# Mutating a minibinder against the toxin MqsR

The target was a bacterial MqsR family toxin from a type II toxin-antitoxin system.

Target sequence: MVSRESILMTDTPYYSLEKIKRLLRNSDTRIITRRDRQEAAALGYADDDEMVDRVSQVTLDEFKKKMPSEDMPGYWQDVYNSIEPDGTKIYIKLQIREESGVIISFKRK

Starting minibinder, 85 residues: QFYYLNLGPFLDPDDREQAEKFLSRLARVMEEEGATREEYDRKVDEFMEWFVNENYGAGAPNATPETDERAKKILKAVKAALKAQ

This is the structural model for those sequences.
Amino acid sequence: MVSRESILMTDTPYYSLEKIKRLLRNSDTRIITRRDRQEAAALGYADDDEMVDRVSQVTLDEFKKKMPSEDMPGYWQDVYNSIEPDGTKIYIKLQIREESGVIISFKRK
Amino acid sequence: QFYYLNLGPFLDPDDREQAEKFLSRLARVMEEEGATREEYDRKVDEFMEWFVNENYGAGAPNATPETDERAKKILKAVKAALKAQ
Repeated sequence: MVSRESILMTDTPYYSLEKIKRLLRNSDTRIITRRDRQEAAALGYADDDEMVDRVSQVTLDEFKKKMPSEDMPGYWQDVYNSIEPDGTKIYIKLQIREESGVIISFKRK
Repeated sequence: QFYYLNLGPFLDPDDREQAEKFLSRLARVMEEEGATREEYDRKVDEFMEWFVNENYGAGAPNATPETDERAKKILKAVKAALKAQ
């Protein structure tokens, strides 16, 4: 059992970033929505594989915060702030649902 | 014991494939953990509400009153299908 304080007050991701990356590499265990695809296309990412490749480059140093999911009680969302080669700041929000990696947000900050 | 929803008539092909793969995994995981039918139905309902609204609802790309109405009809059909199990 993880203590309530460890979950709520630490600056560590709720979900393993390495596990998220593994799940996203397999299309059978990834979930990406039309909203995310549209926002990622505005950043120049042409398809799901390009979005997944970008997420694979995210590092723990880019972790910003974790927050509860309002729409699914008991689930969390891990927020990463990253930077494109041209200096554009991007916001990536990630989750795991029953062994599926979920991109919740992938957009310009 | 847990039933997989037939989403074929309700979703566009790519969305359907994504949803069906997840729901299939959800069913297997919850059966292995000994979950109740009520717990399973609740998780299906919660996922479908999020997924459908993100792809078809008012906040989705290229949203129109028609796509939002489609989202509501899909979710109503999902709830009816779960009750028919």

All structures and binding effects described here came from computation, and none was measured.

## Trial 1: Q18N + Y56F

Q18N + Y56F was predicted to bind far worse than the starting design, which served as the reference. Binder Q18, in helix 1, had rested against target I31 and hydrogen-bonded to the backbone of I32, while binder Y56 lay against target R34. Asparagine may have been too short to reach that backbone, but the variant could not be placed reliably on the target, so the missing tyrosine hydroxyl could also have mattered.

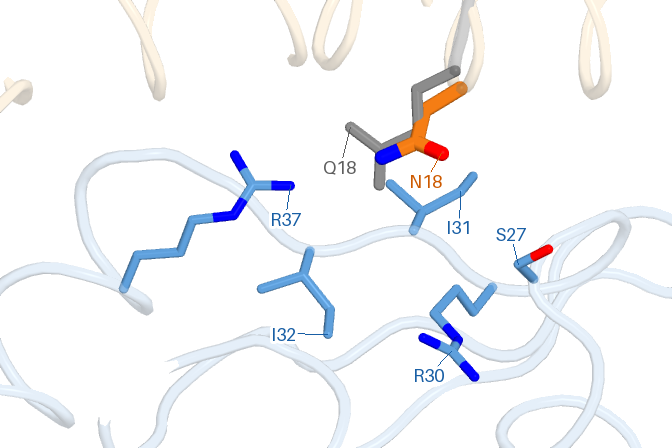
Q18N near target I31 and I32, with the old side chain in gray, the new one in orange and target residues in blue. Dashes in these pictures mark polar contacts in a single prediction; the description keeps to bonds found in a majority of the models.

## Trial 2: D12Y + R25Y

With D12Y + R25Y, predicted binding was greatly reduced. The binder's loop residue D12 had formed a salt bridge with target R34. Binder R25 had hydrogen-bonded to the target's D28 backbone and leaned on T29 and E99. Bulky, neutral rings may have suited these polar sites poorly, though no trustworthy bound structure emerged to show what either tyrosine did.

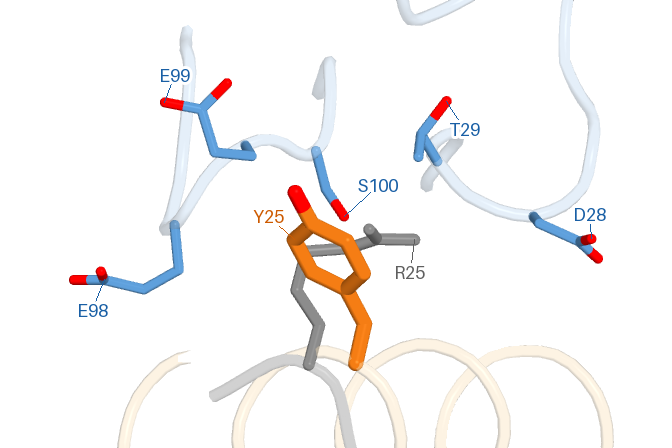
R25Y beside target D28, T29 and E99.

## Trial 3: R25N + N62D

R25N + N62D was predicted to bind better and became the new reference. Binder N25 kept the hydrogen bond to the target's D28 backbone while giving up arginine's packing against T29 and E99, suggesting that a compact polar side chain was enough here. Binder loop position 62 only grazed target Q38 before and after. These contacts did not explain the gain or reveal which mutation produced it.

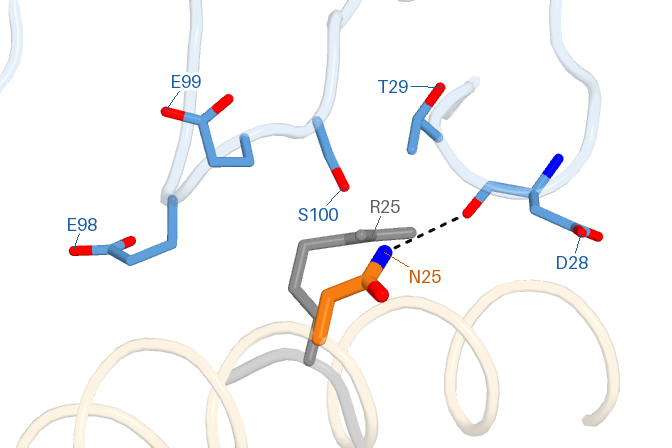
R25N with target D28, T29, E99 and S100.

## Trial 4: K21L + E54A

The pair K21L + E54A was predicted to be very harmful. In the reference, binder K21 lay against target D28 and formed a salt bridge with it, whereas binder E54 only brushed target T33. Leucine cannot pair with an acid, which made K21L the likelier cause, but the variant had no dependable placement and neither mutation was tried alone.

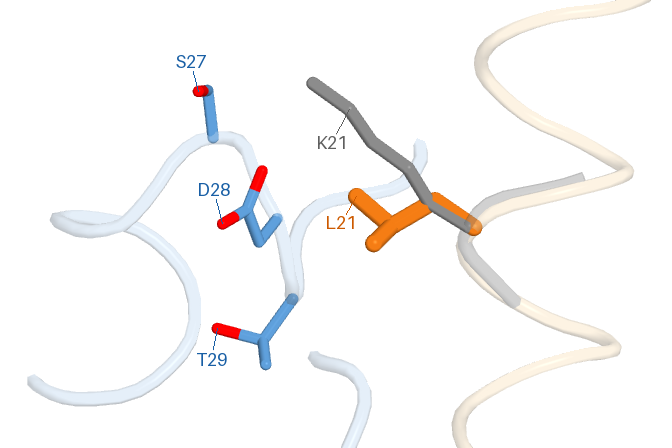
K21L near target D28, with the variant superimposed on the earlier design's pose.

## Trial 5: D12Y + V29H

D12Y + V29H was predicted to bind worse. Binder Y12 made only glancing contact with target R34, where aspartate had formed a salt bridge. Binder V29 had skimmed target E98 and E99, and histidine skimmed only E99. Elsewhere, binder K43 lost its hydrogen bond to target Y75. The missing charge pair at R34 was a plausible cause, although the histidine may have contributed.

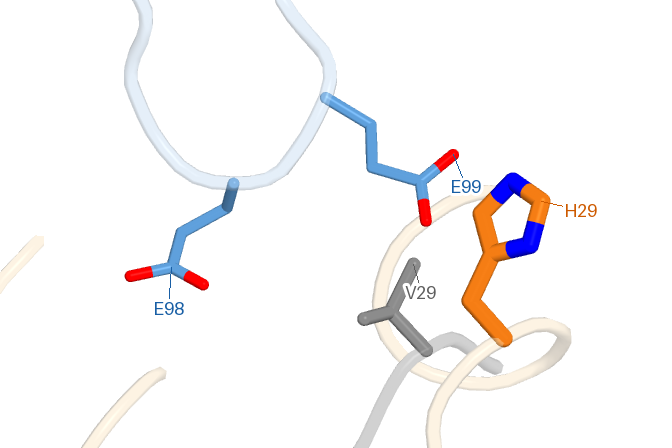
V29H next to target E98 and E99.

## Trial 6: F47W + N55D

Predicted binding was sharply reduced by F47W + N55D. In the binder's helix 2, F47 had sat against target I31, and N55 had packed against target R34 and hydrogen-bonded to its backbone. Tryptophan may have crowded the hydrophobic contact, and aspartate lacks the hydrogen bond donor of asparagine's side chain. Without a credible model of the complex, both explanations stayed tentative.

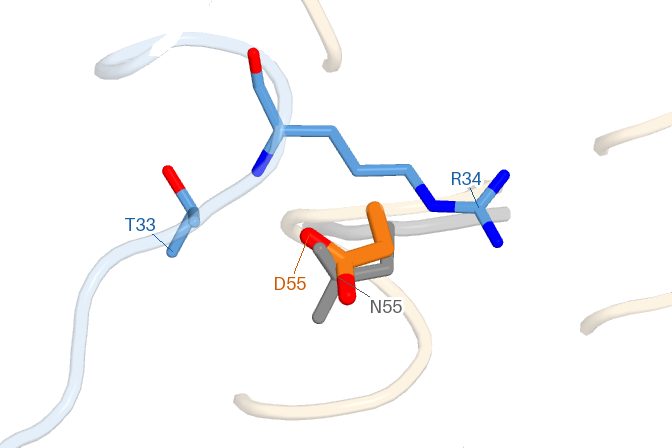
N55D near target T33 and R34, with the variant overlaid on the earlier design's pose.

## Trial 7: F22Y + W50H

The variant carrying F22Y + W50H was predicted to bind much worse. Binder F22 had covered target I31, R97 and S100, and binder W50 had spanned target I31, T33, R97 and V102. Both replacements were more polar, and histidine offered far less surface than tryptophan. That probably weakened the packing around I31, though the variant's position on the target was uncertain.

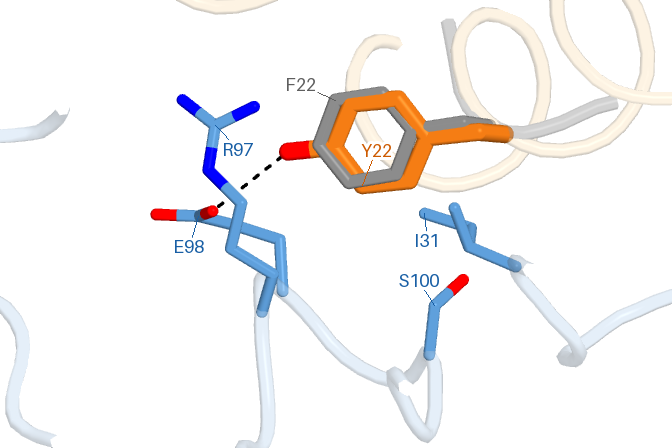
F22Y among target I31, R97, E98 and S100.

## Trial 8: D12N + D15E

D12N + D15E was predicted to be strongly harmful. Both binder aspartates had formed salt bridges with target R34. Neutral N12 made no lasting contact, while the longer E15 lay against R34 but paired its charge with target R37. Binder D62 picked up a salt bridge to R34, which apparently did not make up for the original arrangement of acids around that arginine.

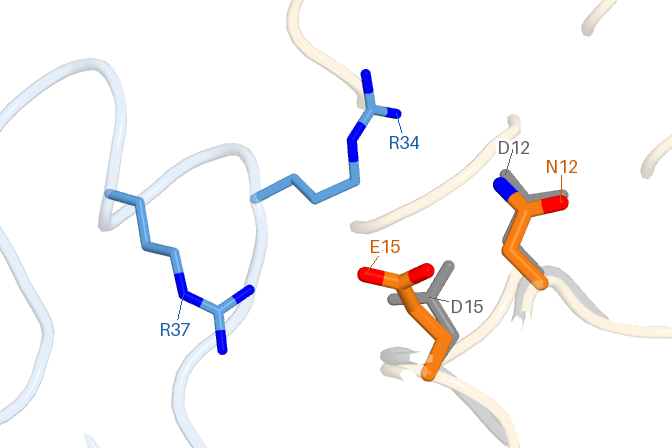
D12N and D15E with target R34 and R37.

## Trial 9: E46D + E54N

With E46D + E54N, predicted binding was improved, and both mutations joined the reference. Binder D46 stayed against target M72 and gained a salt bridge to R97, so the shorter acid seemed to position its charge better. Where binder E54 had only brushed target T33, N54 packed against it and formed a backbone-to-backbone hydrogen bond with target R35.

Other contacts adjusted too. Binder N25 gained a hydrogen bond to target S100, and binder K43 and N55 settled against target E98 and T33, respectively. K43 lost its hydrogen bond to target Y75, and binder W50 its packing against R97. The benefit could not be assigned to either mutation alone.

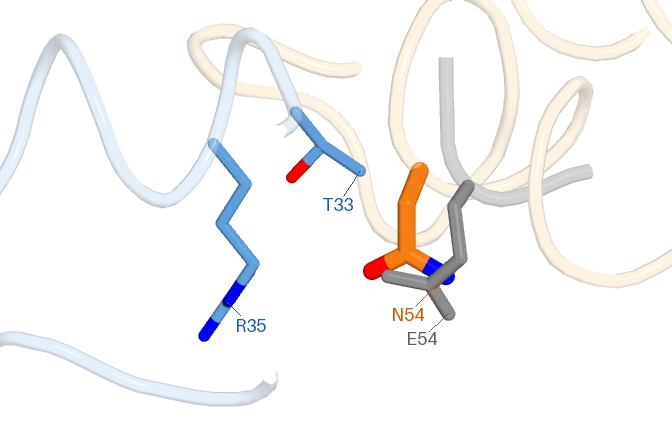
E54N beside target T33 and R35.

## Trial 10: K21Y + K43D

K21Y + K43D was predicted to bind far worse. Each binder lysine had paired with a target acid, K21 with D28 and K43 with E98, and K43 had also rested against target M72 and Y75. No reliable complex was obtained, but the chemistry suggested a reason: tyrosine removed a complementary charge, and aspartate brought a potentially repulsive one near E98.

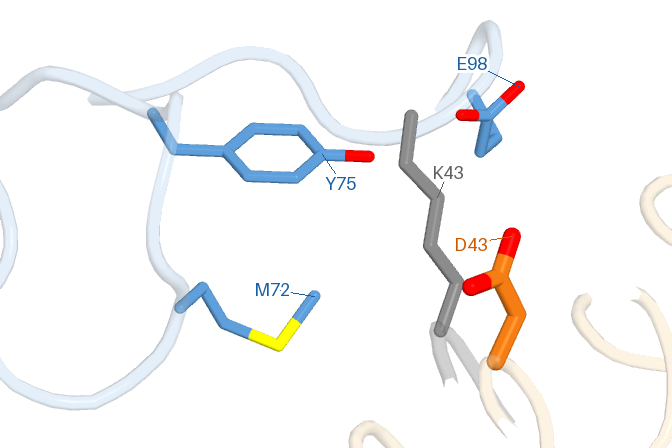
K43D with target M72, Y75 and E98.

## Trial 11: V29T + P61A

After V29T + P61A, predicted binding was greatly reduced. Binder V29 had packed against target E98 and E99 in this reference, but threonine held no steady contact. The binder's loop residue P61 had nestled against target R34, R35 and Q38, while alanine reached only Q38. Despite some new contacts elsewhere, binder N25 lost its bond to target S100 and binder D46 its bridge to target R97. Modest nonpolar contacts may thus have helped keep the polar ones aligned.

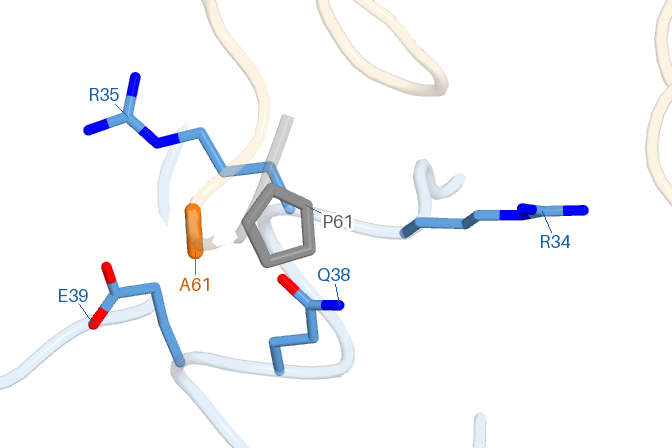
P61A near target R34, R35 and Q38.

## Trial 12: Q1M + D15E

Q1M + D15E was predicted to be helpful, and the pair was carried forward. Binder position 1 had no stable contact with the target as either residue. Binder E15 kept the salt bridge to target R34 and added one to R37, probably thanks to glutamate's extra reach.

D15E had also appeared in trial 8, but this time binder D12 remained in place. The contrast pointed to D12N as the earlier problem, although the reference had also changed in between.

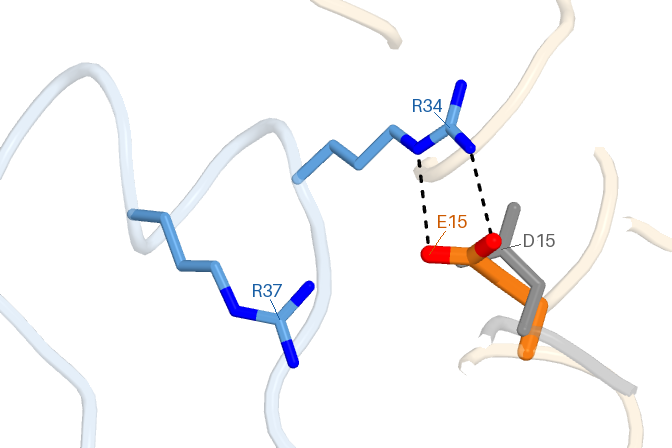
D15E with target R34 and R37.

## Trial 13: D46A + N55G

The combination D46A + N55G was predicted to bind much worse. Binder A46 lost the salt bridge to target R97 and scarcely reached M72. Binder G55 gave up the packing against target T33 and the hydrogen bond to the R34 backbone, and glycine may also have loosened helix 2. The binder shifted on the target: its D62 gained a bridge to R34, but its E15 let go of R37 and its N25 lost the hydrogen bonds to D28 and S100.

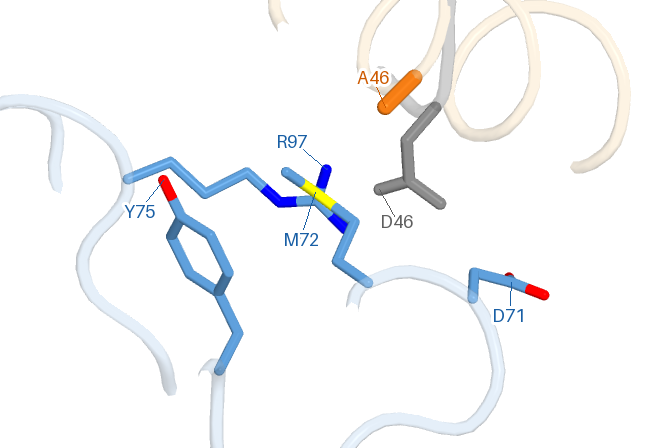
D46A near target M72 and R97.

## Trial 14: D46E + F47Q

D46E + F47Q was predicted to be very harmful. Restoring glutamate at binder position 46 removed the bridge to target R97 and left only faint contact with D71 and M72. Binder Q47 traded phenylalanine's contact with target I31 for packing against M72 and hydrogen bonds to Y75 and R97. Binder K43 also lost its hold on target M72 and E98. The new hydrogen bonds seemed a poor exchange for hydrophobic packing and salt bridges.

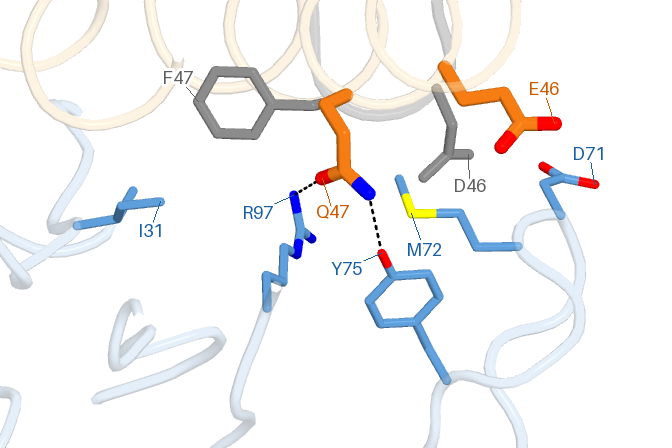
D46E and F47Q among target I31, M72, Y75 and R97.

## Trial 15: F51V + D62R

Predicted binding was heavily reduced with F51V + D62R. Binder F51 had been part of the aromatic cluster around target I31, and binder D62 had only grazed target Q38. Valine is smaller and less suited to a helix, while arginine added positive charge near target R34. Either could have hurt, and the modelled complex was too uncertain to distinguish them.

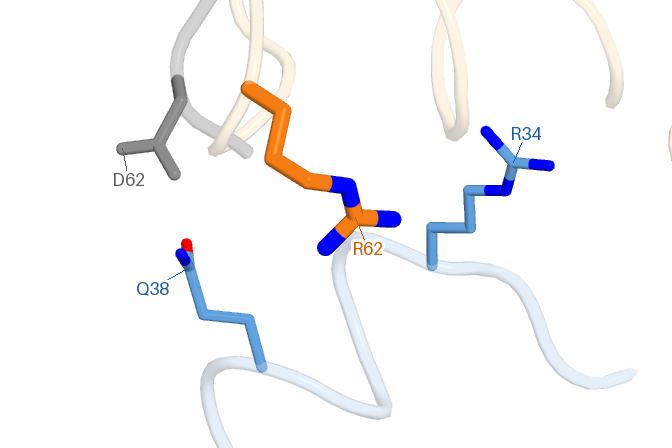
D62R near target R34 and Q38, with the variant placed on the earlier design's pose.

## Trial 16: D46M + N55Q

D46M + N55Q was predicted to bind far worse. Binder M46 packed against target M72 and Y75 but could not form the salt bridge to R97. Binder Q55 kept asparagine's contacts and added a hydrogen bond from its own backbone to target R34, yet neighboring N54 lost its packing and backbone bond with target R35. The losses at R97 and R35 may have outweighed the gains, which included a hydrogen bond from binder K43 to target Y75.

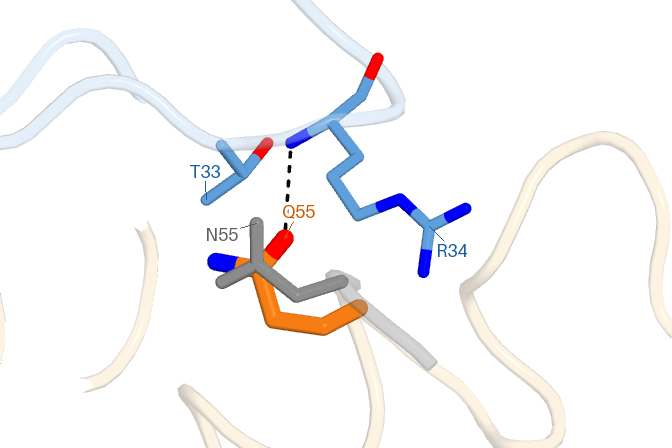
N55Q beside target T33 and R34.

## Trial 17: L26V + F51D

L26V + F51D was predicted to be severely harmful. Binder L26 had leaned on target E98, and binder F51 on target I31. The variant found no convincing bound position, so its contacts were unknown. Placing a charge against hydrophobic I31 was probably costly, and the shorter valine may also have fallen short of E98.

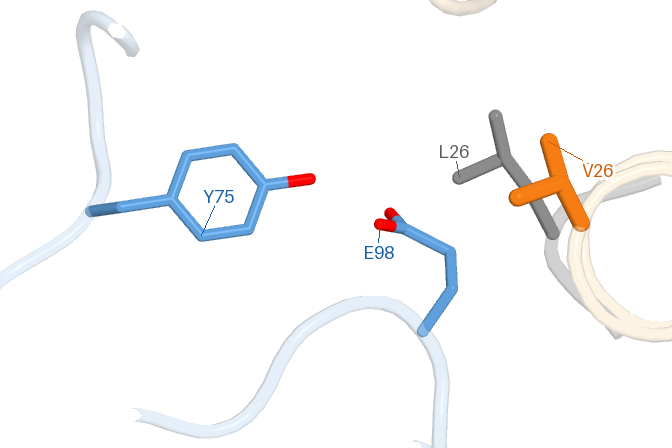
L26V near target Y75 and E98.

## What this target wants from a binder

The best design was the reference established in trial 12, carrying Q1M + D15E + R25N + E46D + E54N + N62D. It was predicted to bind far better than the start, with a confidently modelled interface.

Final sequence: MFYYLNLGPFLDPDEREQAEKFLSNLARVMEEEGATREEYDRKVDDFMEWFVNNNYGAGAPDATPETDERAKKILKAVKAALKAQ

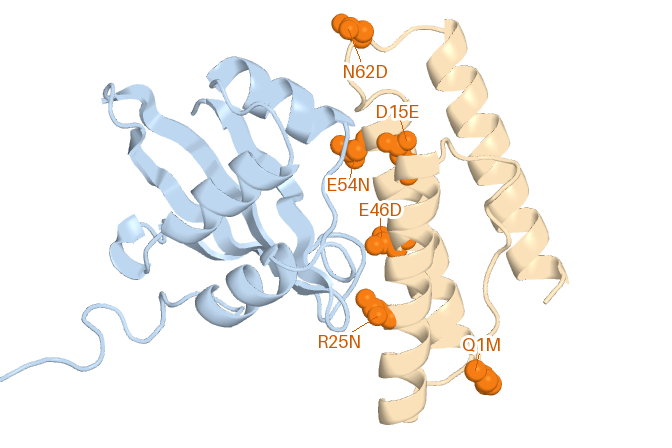
The whole final complex, with the target in pale blue, the binder in pale orange and side chains that differ from the start as orange spheres.

Because mutations came in pairs, preferences at single positions remained inferences. At the center, the predictions favored binder aromatics F22, F47, W50 and F51 around target I31, with W50 extending to V102 and I104. Binder L26 and V29 added nonpolar packing near target E98, as did binder Y56 and P61 near target R34.

Around that core, they favored complementary charges of suitable length. Binder D12 and E15 paired with target R34, E15 also reached R37, and the short acid D46 met target R97. Binder K21 and K43 answered the target's D28 and E98. Neutral amides suited the stretches of exposed target backbone, with binder Q18 at I32, N25 at D28, N55 at R34, and N54 bonding through its own backbone to R35.

The predictions disfavored variants that shrank the aromatic cluster or made it more polar, neutralized or reversed the paired charges, or trimmed binder N55 or P61. Extra contacts elsewhere did not rescue predicted binding when these interactions were lost.